# Nanobody replacements against an Aquabacterium DUF3297 protein

A loop phenylalanine stood out at the binding site on this DUF3297 family protein from Aquabacterium sp., amid aliphatic and acidic side chains. No binding was measured: all structures and outcomes came from a predictive model.

Target, possibly a single domain: MSDTPQQAPALPDHLSIDPRSPHFNASVFERDVGIRFNDKERVDVEEYCISEGWIKVAAGKKVDRKGKALLIKLKGKVEVFYK

Starting nanobody: QVQLVESGGGPVEAGGSLRLSCAASGRTDSIDALAWFRQAPGKEREFLSVLFWRENIASIADSVKGRFTMSRDPAKITVYLQMNGLKPEDTAVYYCAAKRDVRGLPSLFRSAWDDWGQGTQVTVSS

This is the structural model for those sequences.
């Protein structure tokens, strides 16, 4: 009998909310996840990469050529965790 | 407020197909994303698919990819879940959910969805 524990899957190193991105992963929606940047939890993260050490957040109301929010990259320590 | 009404559920034989509908009403101009979830007895609510409304882009959970597809009718503010190759394990109550104002990754987590329908029962017999 193959018995896989019912644990949350490992959180990805790189994740984007943009459905056009190759880093979009719908499984993230299955459970609540916290994102900590430089030891403080943030709720405004549009994209993160743990290994490269950055997050992207919206730059106010500015948009790109496709009408998507214009993002700025912030370099720092990234941690992600299930809540 | 957004009201969501699911329909199209019912009994179906294994291997069969169903198309579920979710009609949105109320303040529908604020909807950024719509999703399908399901919940089988004794199990947690399971994410199935999301459609980003303005982009008209759907993403399907790996567990049902290849069998389920999500689409919309923008004239009616309605989304559909086409379910093919149904199996007894697909038996569940199927729910539609809406998210206003998708901002950042936390806004689409399971607990963050704003409005939910009452659900429609799908029962797959062998």

Numbering is sequential along each chain, without an antibody scheme. Initially, the nanobody's CDR2 covered target Pro19, Arg20 and Phe24, while CDR3 reached from Asp32 to Tyr48. Each variant was made from, and compared with, the best design so far, called the template.

## 1. Position 105

Alanine went in place of CDR3 Leu105, which had contacted target Leu15, Ile17, Ile35, Glu46 and Tyr48 and formed a backbone hydrogen bond with Val45. Predicted affinity decreased. No reliable pose emerged, probably because a methyl group could not fill this largely hydrophobic pocket.

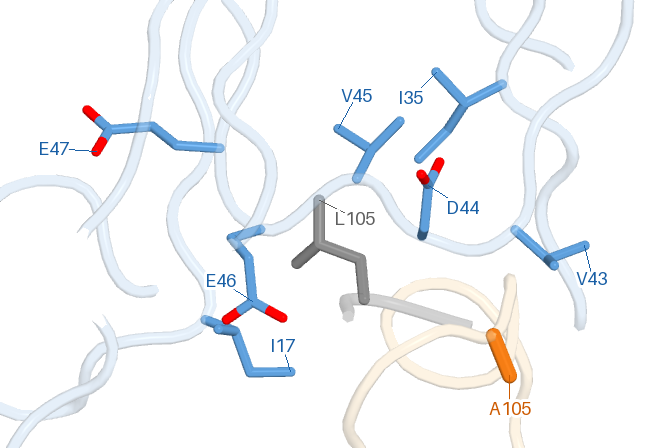
Alanine (orange) in place of Leu105 (gray), overlaid on the template's pose near target Ile17, Ile35 and Val45 (blue). These views use one predicted model apiece and draw its polar contacts as dashes; the text follows the consensus of the predictions, so the two can differ.

## 2. Positions 104 and 106

This variant carried phenylalanine in place of Gly104, whose backbone had hydrogen-bonded to target Glu46, and valine in place of Pro106, which had touched target Val43. It was a better predicted binder and became the template. Phe104 lay against target Val43, Asp44 and Glu46, and Val106 kept the Val43 contact. Added packing may have helped, but neither replacement could be credited alone.

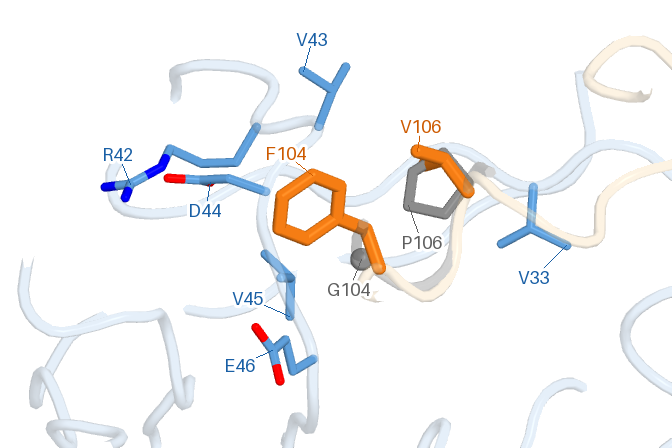
Phenylalanine in place of Gly104 and valine in place of Pro106, with target Val43, Asp44 and Glu46.

## 3. Position 104

Asparagine in place of Phe104 removed the ring resting on target Val43, Asp44 and Glu46. The replacement was predicted to be beneficial and was kept. Asn104 hydrogen-bonded to the target's Val43 backbone and still touched both acids, a polar setting that plausibly suited an amide better.

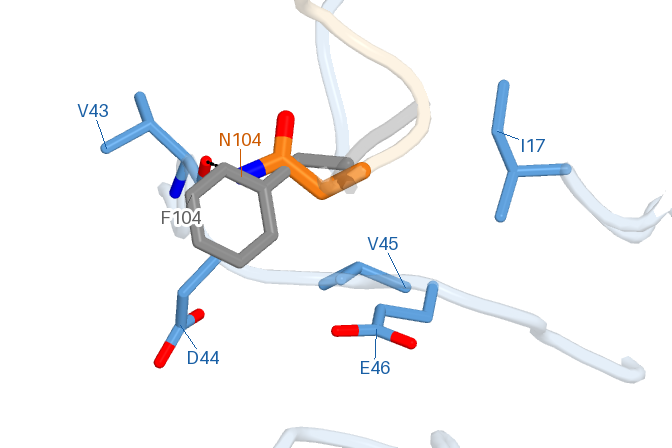
Asparagine in place of Phe104, beside target Val43, Asp44 and Glu46.

## 4. Positions 105 and 110

Arginine in place of the pocket-filling Leu105 came with glutamate in place of Arg110, whose backbone had bonded to target Asp32. The variant was far less likely to bind, by the model. It had no dependable pose. Burying a charge and bringing an acid near Asp32 could each have contributed.

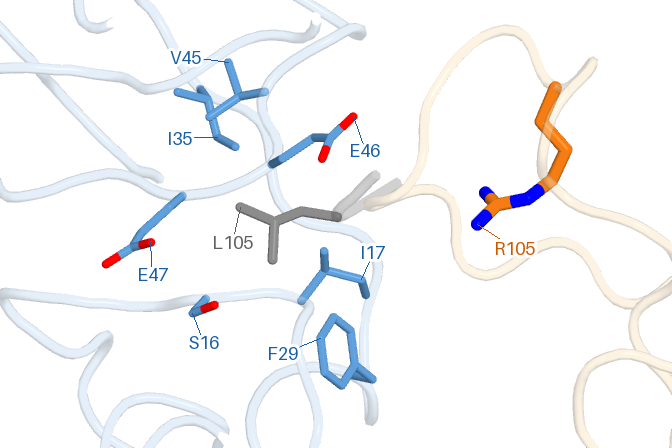
Arginine in place of Leu105, overlaid on the template's pose near target Ile17, Phe29 and Ile35.

## 5. Position 105

Tyrosine was tried in place of Leu105, then surrounded by target residues including Ile17, Phe29 and Ile35. Predicted affinity decreased sharply. The nanobody shifted, leaving Tyr105 against target Ala58, which suggested that the pocket could not accommodate a phenol.

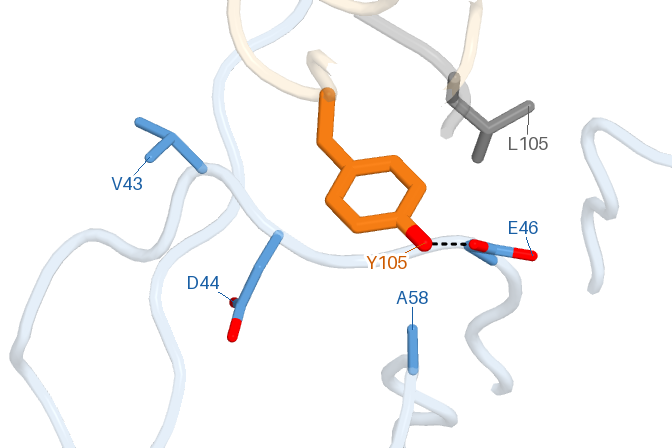
Tyrosine in place of Leu105, with the template overlaid on the variant's pose near target Glu46 and Ala58.

## 6. Positions 50 and 59

CDR2 received threonine in place of Val50 and asparagine in place of Ser59, both neighbors of target Phe24. The pair was inferior by the score. Both new residues still touched Phe24, so the contacts offered no explanation, although extra polarity beside the ring may have been costly.

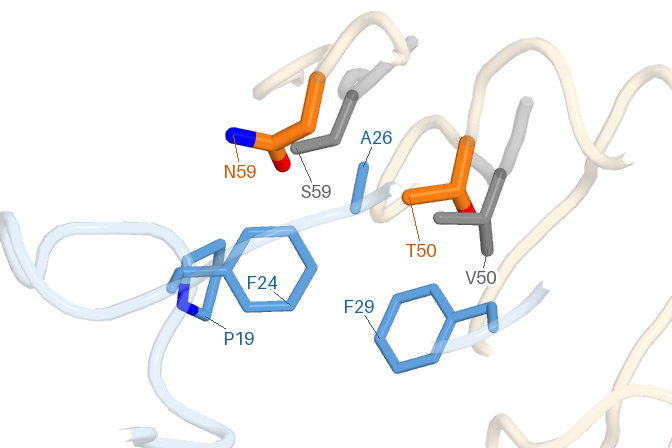
Threonine in place of Val50 and asparagine in place of Ser59, around target Phe24.

## 7. Position 111

Alanine stood in place of CDR3 Ser111, which had hydrogen-bonded to target Asp32 through backbone and side chain. This was predicted to be neutral, and serine stayed. Ala111 hardly reached Asp32, implying that those bonds contributed little.

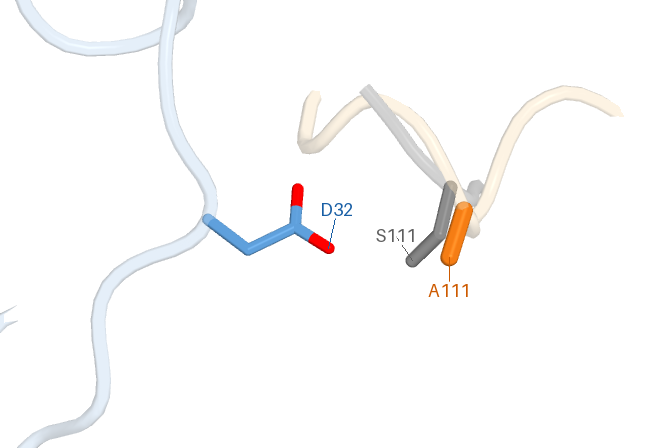
Alanine in place of Ser111, beside target Asp32.

## 8. Position 106

Tyrosine was put in place of Val106, whose only partner had been target Val43. Predicted affinity increased, and this became the template. Tyr106 contacted target Ile35, Glu41, Arg42 and Val43, hydrogen-bonding to Glu41 and the Ile35 backbone. A long ring with a polar tip apparently suited this mixed surface.

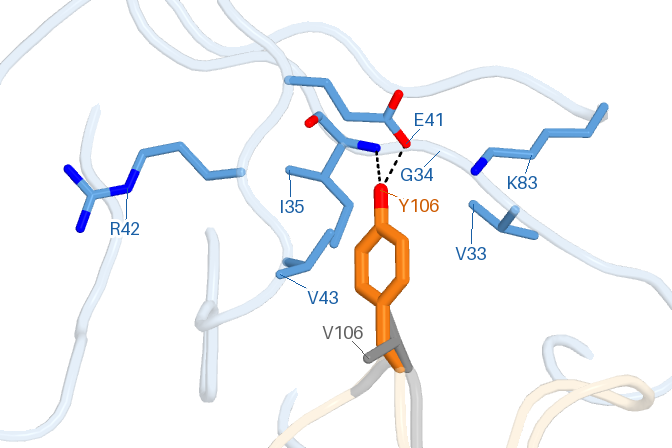
Tyrosine in place of Val106, among target Ile35, Glu41, Arg42 and Val43.

## 9. Position 109

This variant had leucine in place of CDR3 Phe109, which had rested on target Phe29, Asp32 and Val33. It was superior by the score and was carried forward. Leu109 retained only Asp32 and Val33, but nanobody Arg110 gained a salt bridge to Asp32, and Tyr106 reached target Gly34. The smaller side chain may have let the loop settle differently.

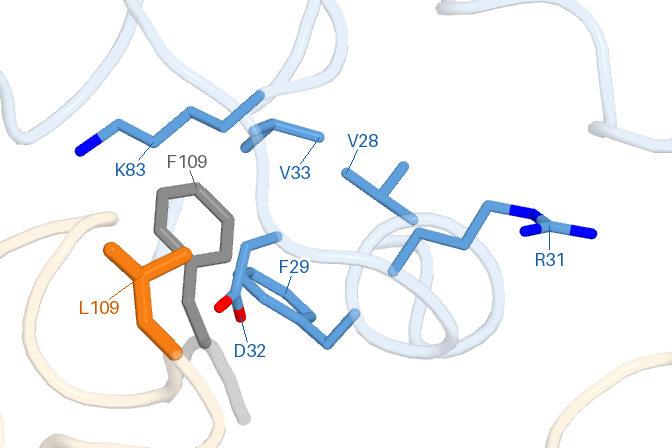
Leucine in place of Phe109, near target Phe29, Asp32 and Val33.

## 10. Positions 103 and 105

Lysine in place of Arg103, which had only grazed target Ile17 and Glu46, accompanied phenylalanine in place of the pocket residue Leu105. The result was a poorer predicted binder. Lys103 remained peripheral, while Phe105 stayed in the pocket and added target Ser16 and Glu47. Nanobody Glu55 lost its salt bridge to target Arg20. The larger ring may have nudged the interface, though its effect was not isolated.

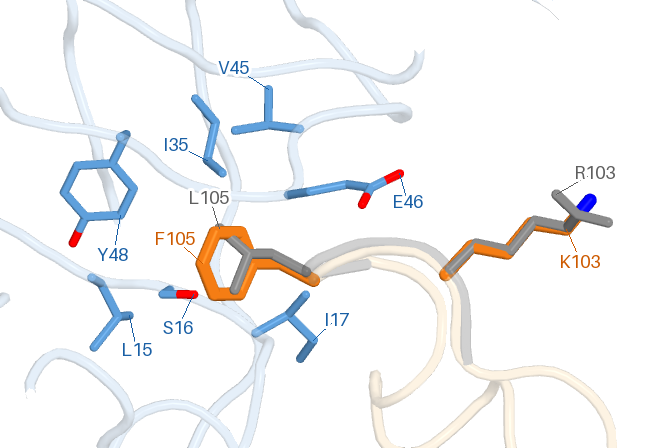
Lysine in place of Arg103 and phenylalanine in place of Leu105, with target Ile17, Ile35 and Glu46.

## 11. Position 104

Glycine returned in place of Asn104, which had bonded to the target's Val43 backbone and touched Asp44 and Glu46. Predicted affinity was essentially unchanged, and asparagine was retained. Gly104 recovered its backbone hydrogen bond to Glu46, perhaps an even exchange.

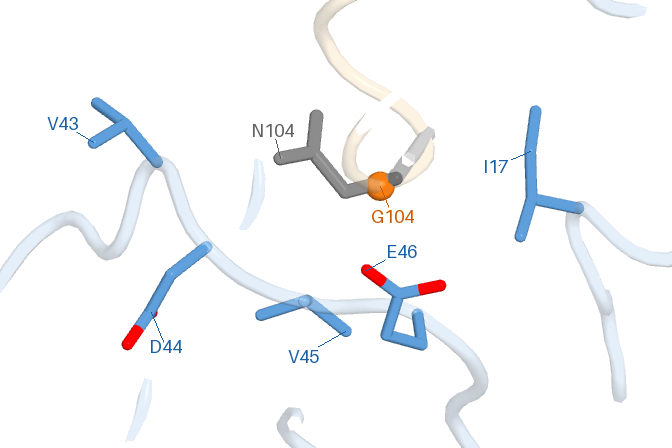
Glycine in place of Asn104, beside target Val43, Asp44 and Glu46.

## 12. Position 106

Leucine was modelled in place of Tyr106, which had spanned target Gly34, Ile35, Glu41, Val43 and Lys83. The replacement was predicted to be deleterious. Leu106 touched only Val43, as proline and valine had, so tyrosine's reach and hydrogen bonds probably mattered.

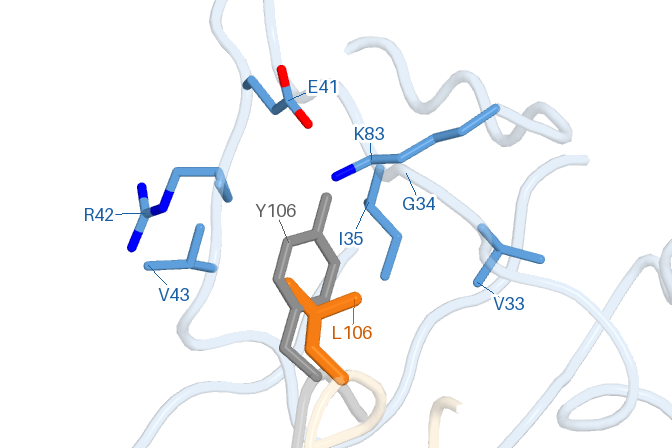
Leucine in place of Tyr106, near target Ile35, Glu41, Val43 and Lys83.

## 13. Position 105

Tyrosine in place of Leu105, still seated among target Leu15, Ile17 and Ile35, was tested on the newer template. By the model, this variant was much less likely to bind. No trustworthy pose was found, again consistent with a pocket intolerant of a bulky, polar-tipped ring.

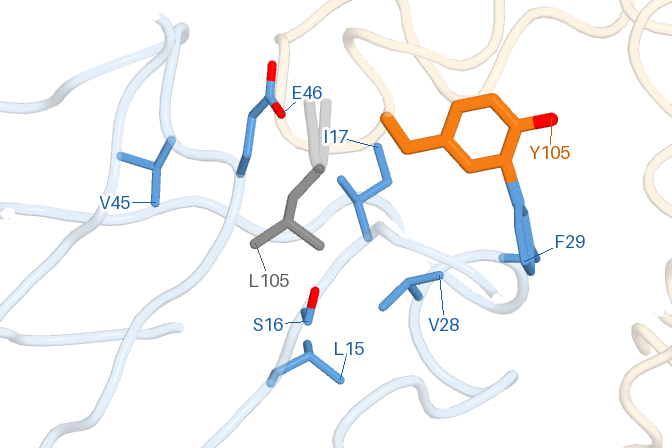
Tyrosine in place of Leu105, with target Leu15, Ile17 and Val45.

## 14. Position 57

Arginine went in place of CDR2 Ile57, which had lain against target Pro19 and Arg20. The variant was comparable by the score, and the template stood. Arg57 kept both contacts and hydrogen-bonded to the Pro19 backbone. Its positive charge near Arg20, and the loss of nanobody Glu55's salt bridge, may have offset that gain.

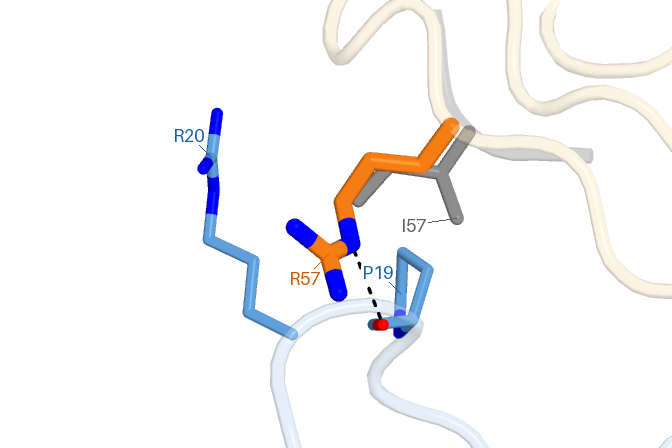
Arginine in place of Ile57, beside target Pro19 and Arg20.

## 15. Position 104

Isoleucine in place of Asn104 altered the residue facing target Val43, Asp44 and Glu46. It was predicted to be strongly deleterious. Ile104 touched only Asp44 and made no hydrogen bond. Since phenylalanine had been tolerated, branching close to the backbone was a likelier problem than hydrophobicity alone.

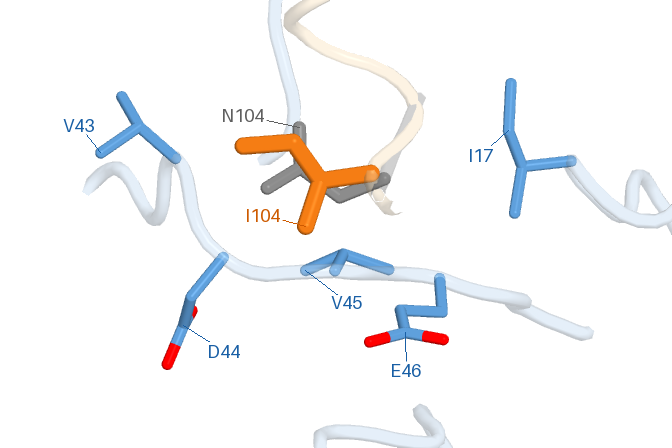
Isoleucine in place of Asn104, near target Val43, Asp44 and Glu46.

## 16. Positions 57 and 109

Leucine in place of Ile57, beside target Pro19 and Arg20, was combined with valine in place of Leu109, beside target Asp32 and Val33. The variant was a far poorer predicted binder. Leu57 kept its partners, but Val109 lost Val33, and the salt bridges from nanobody Glu55 and Arg110 disappeared. Valine may have been too short, although either replacement could have been responsible.

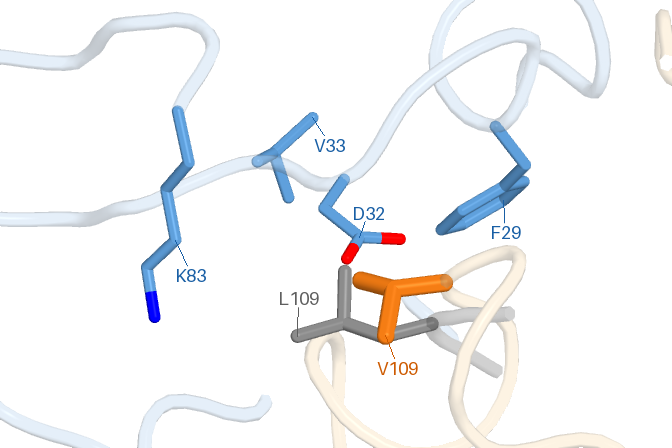
Valine in place of Leu109, near target Asp32 and Val33.

## 17. Position 52

Leucine was placed in CDR2 in place of Phe52, which had covered target Pro19 and Phe24. Predicted affinity decreased substantially. Leu52 still touched both, so the contacts did not readily explain the size of the drop. A flat ring probably fitted these two cyclic residues better.

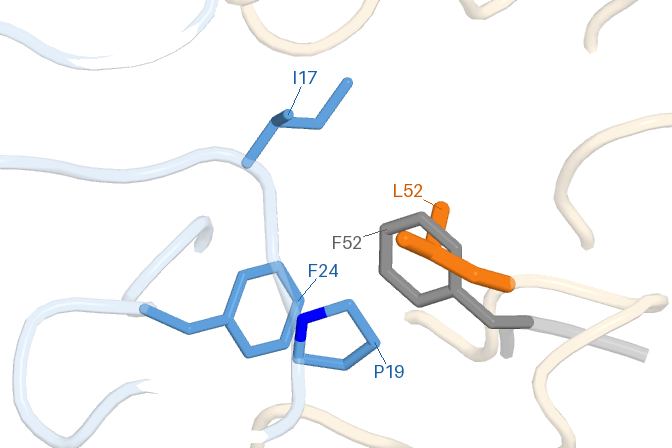
Leucine in place of Phe52, against target Pro19 and Phe24.

## The best design and what the target favored

Variant 9 was best overall, a far better predicted binder than the starting nanobody, with a confidently modelled interface. It carried asparagine in place of Gly104, tyrosine in place of Pro106 and leucine in place of Phe109.

Final sequence: QVQLVESGGGPVEAGGSLRLSCAASGRTDSIDALAWFRQAPGKEREFLSVLFWRENIASIADSVKGRFTMSRDPAKITVYLQMNGLKPEDTAVYYCAAKRDVRNLYSLLRSAWDDWGQGTQVTVSS

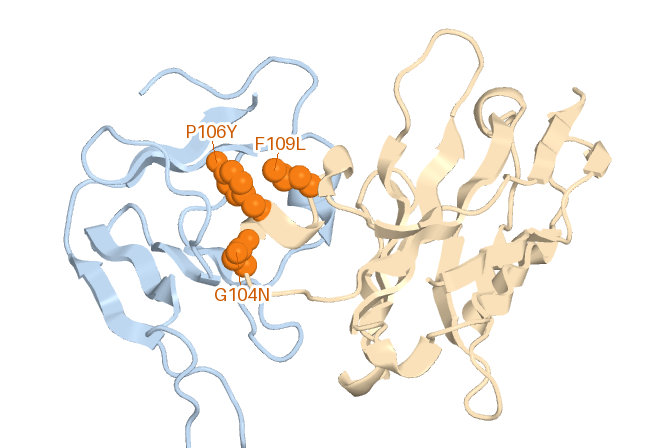
The final complex, with the target pale blue, the nanobody pale orange and side chains differing from the start as orange spheres.

The predictions favored leucine at nanobody position 105, filling the pocket lined by target Leu15, Ile17 and Ile35 while its backbone bonded to Val45. On either side, they preferred asparagine or glycine at 104 and tyrosine at 106, hydrogen-bonded to target Glu41 and Ile35. Leucine suited position 109, against target Val33, and phenylalanine suited 52, against target Pro19 and Phe24. Nanobody positions 57 and 111 were more permissive.

By the model, the replacements to avoid were alanine or tyrosine at 105, isoleucine at 104, and leucine at 52 or 106. Arginine or phenylalanine at 105, glutamate at 110, valine at 109 and added polarity around target Phe24 were also suspect, though tested only in combination.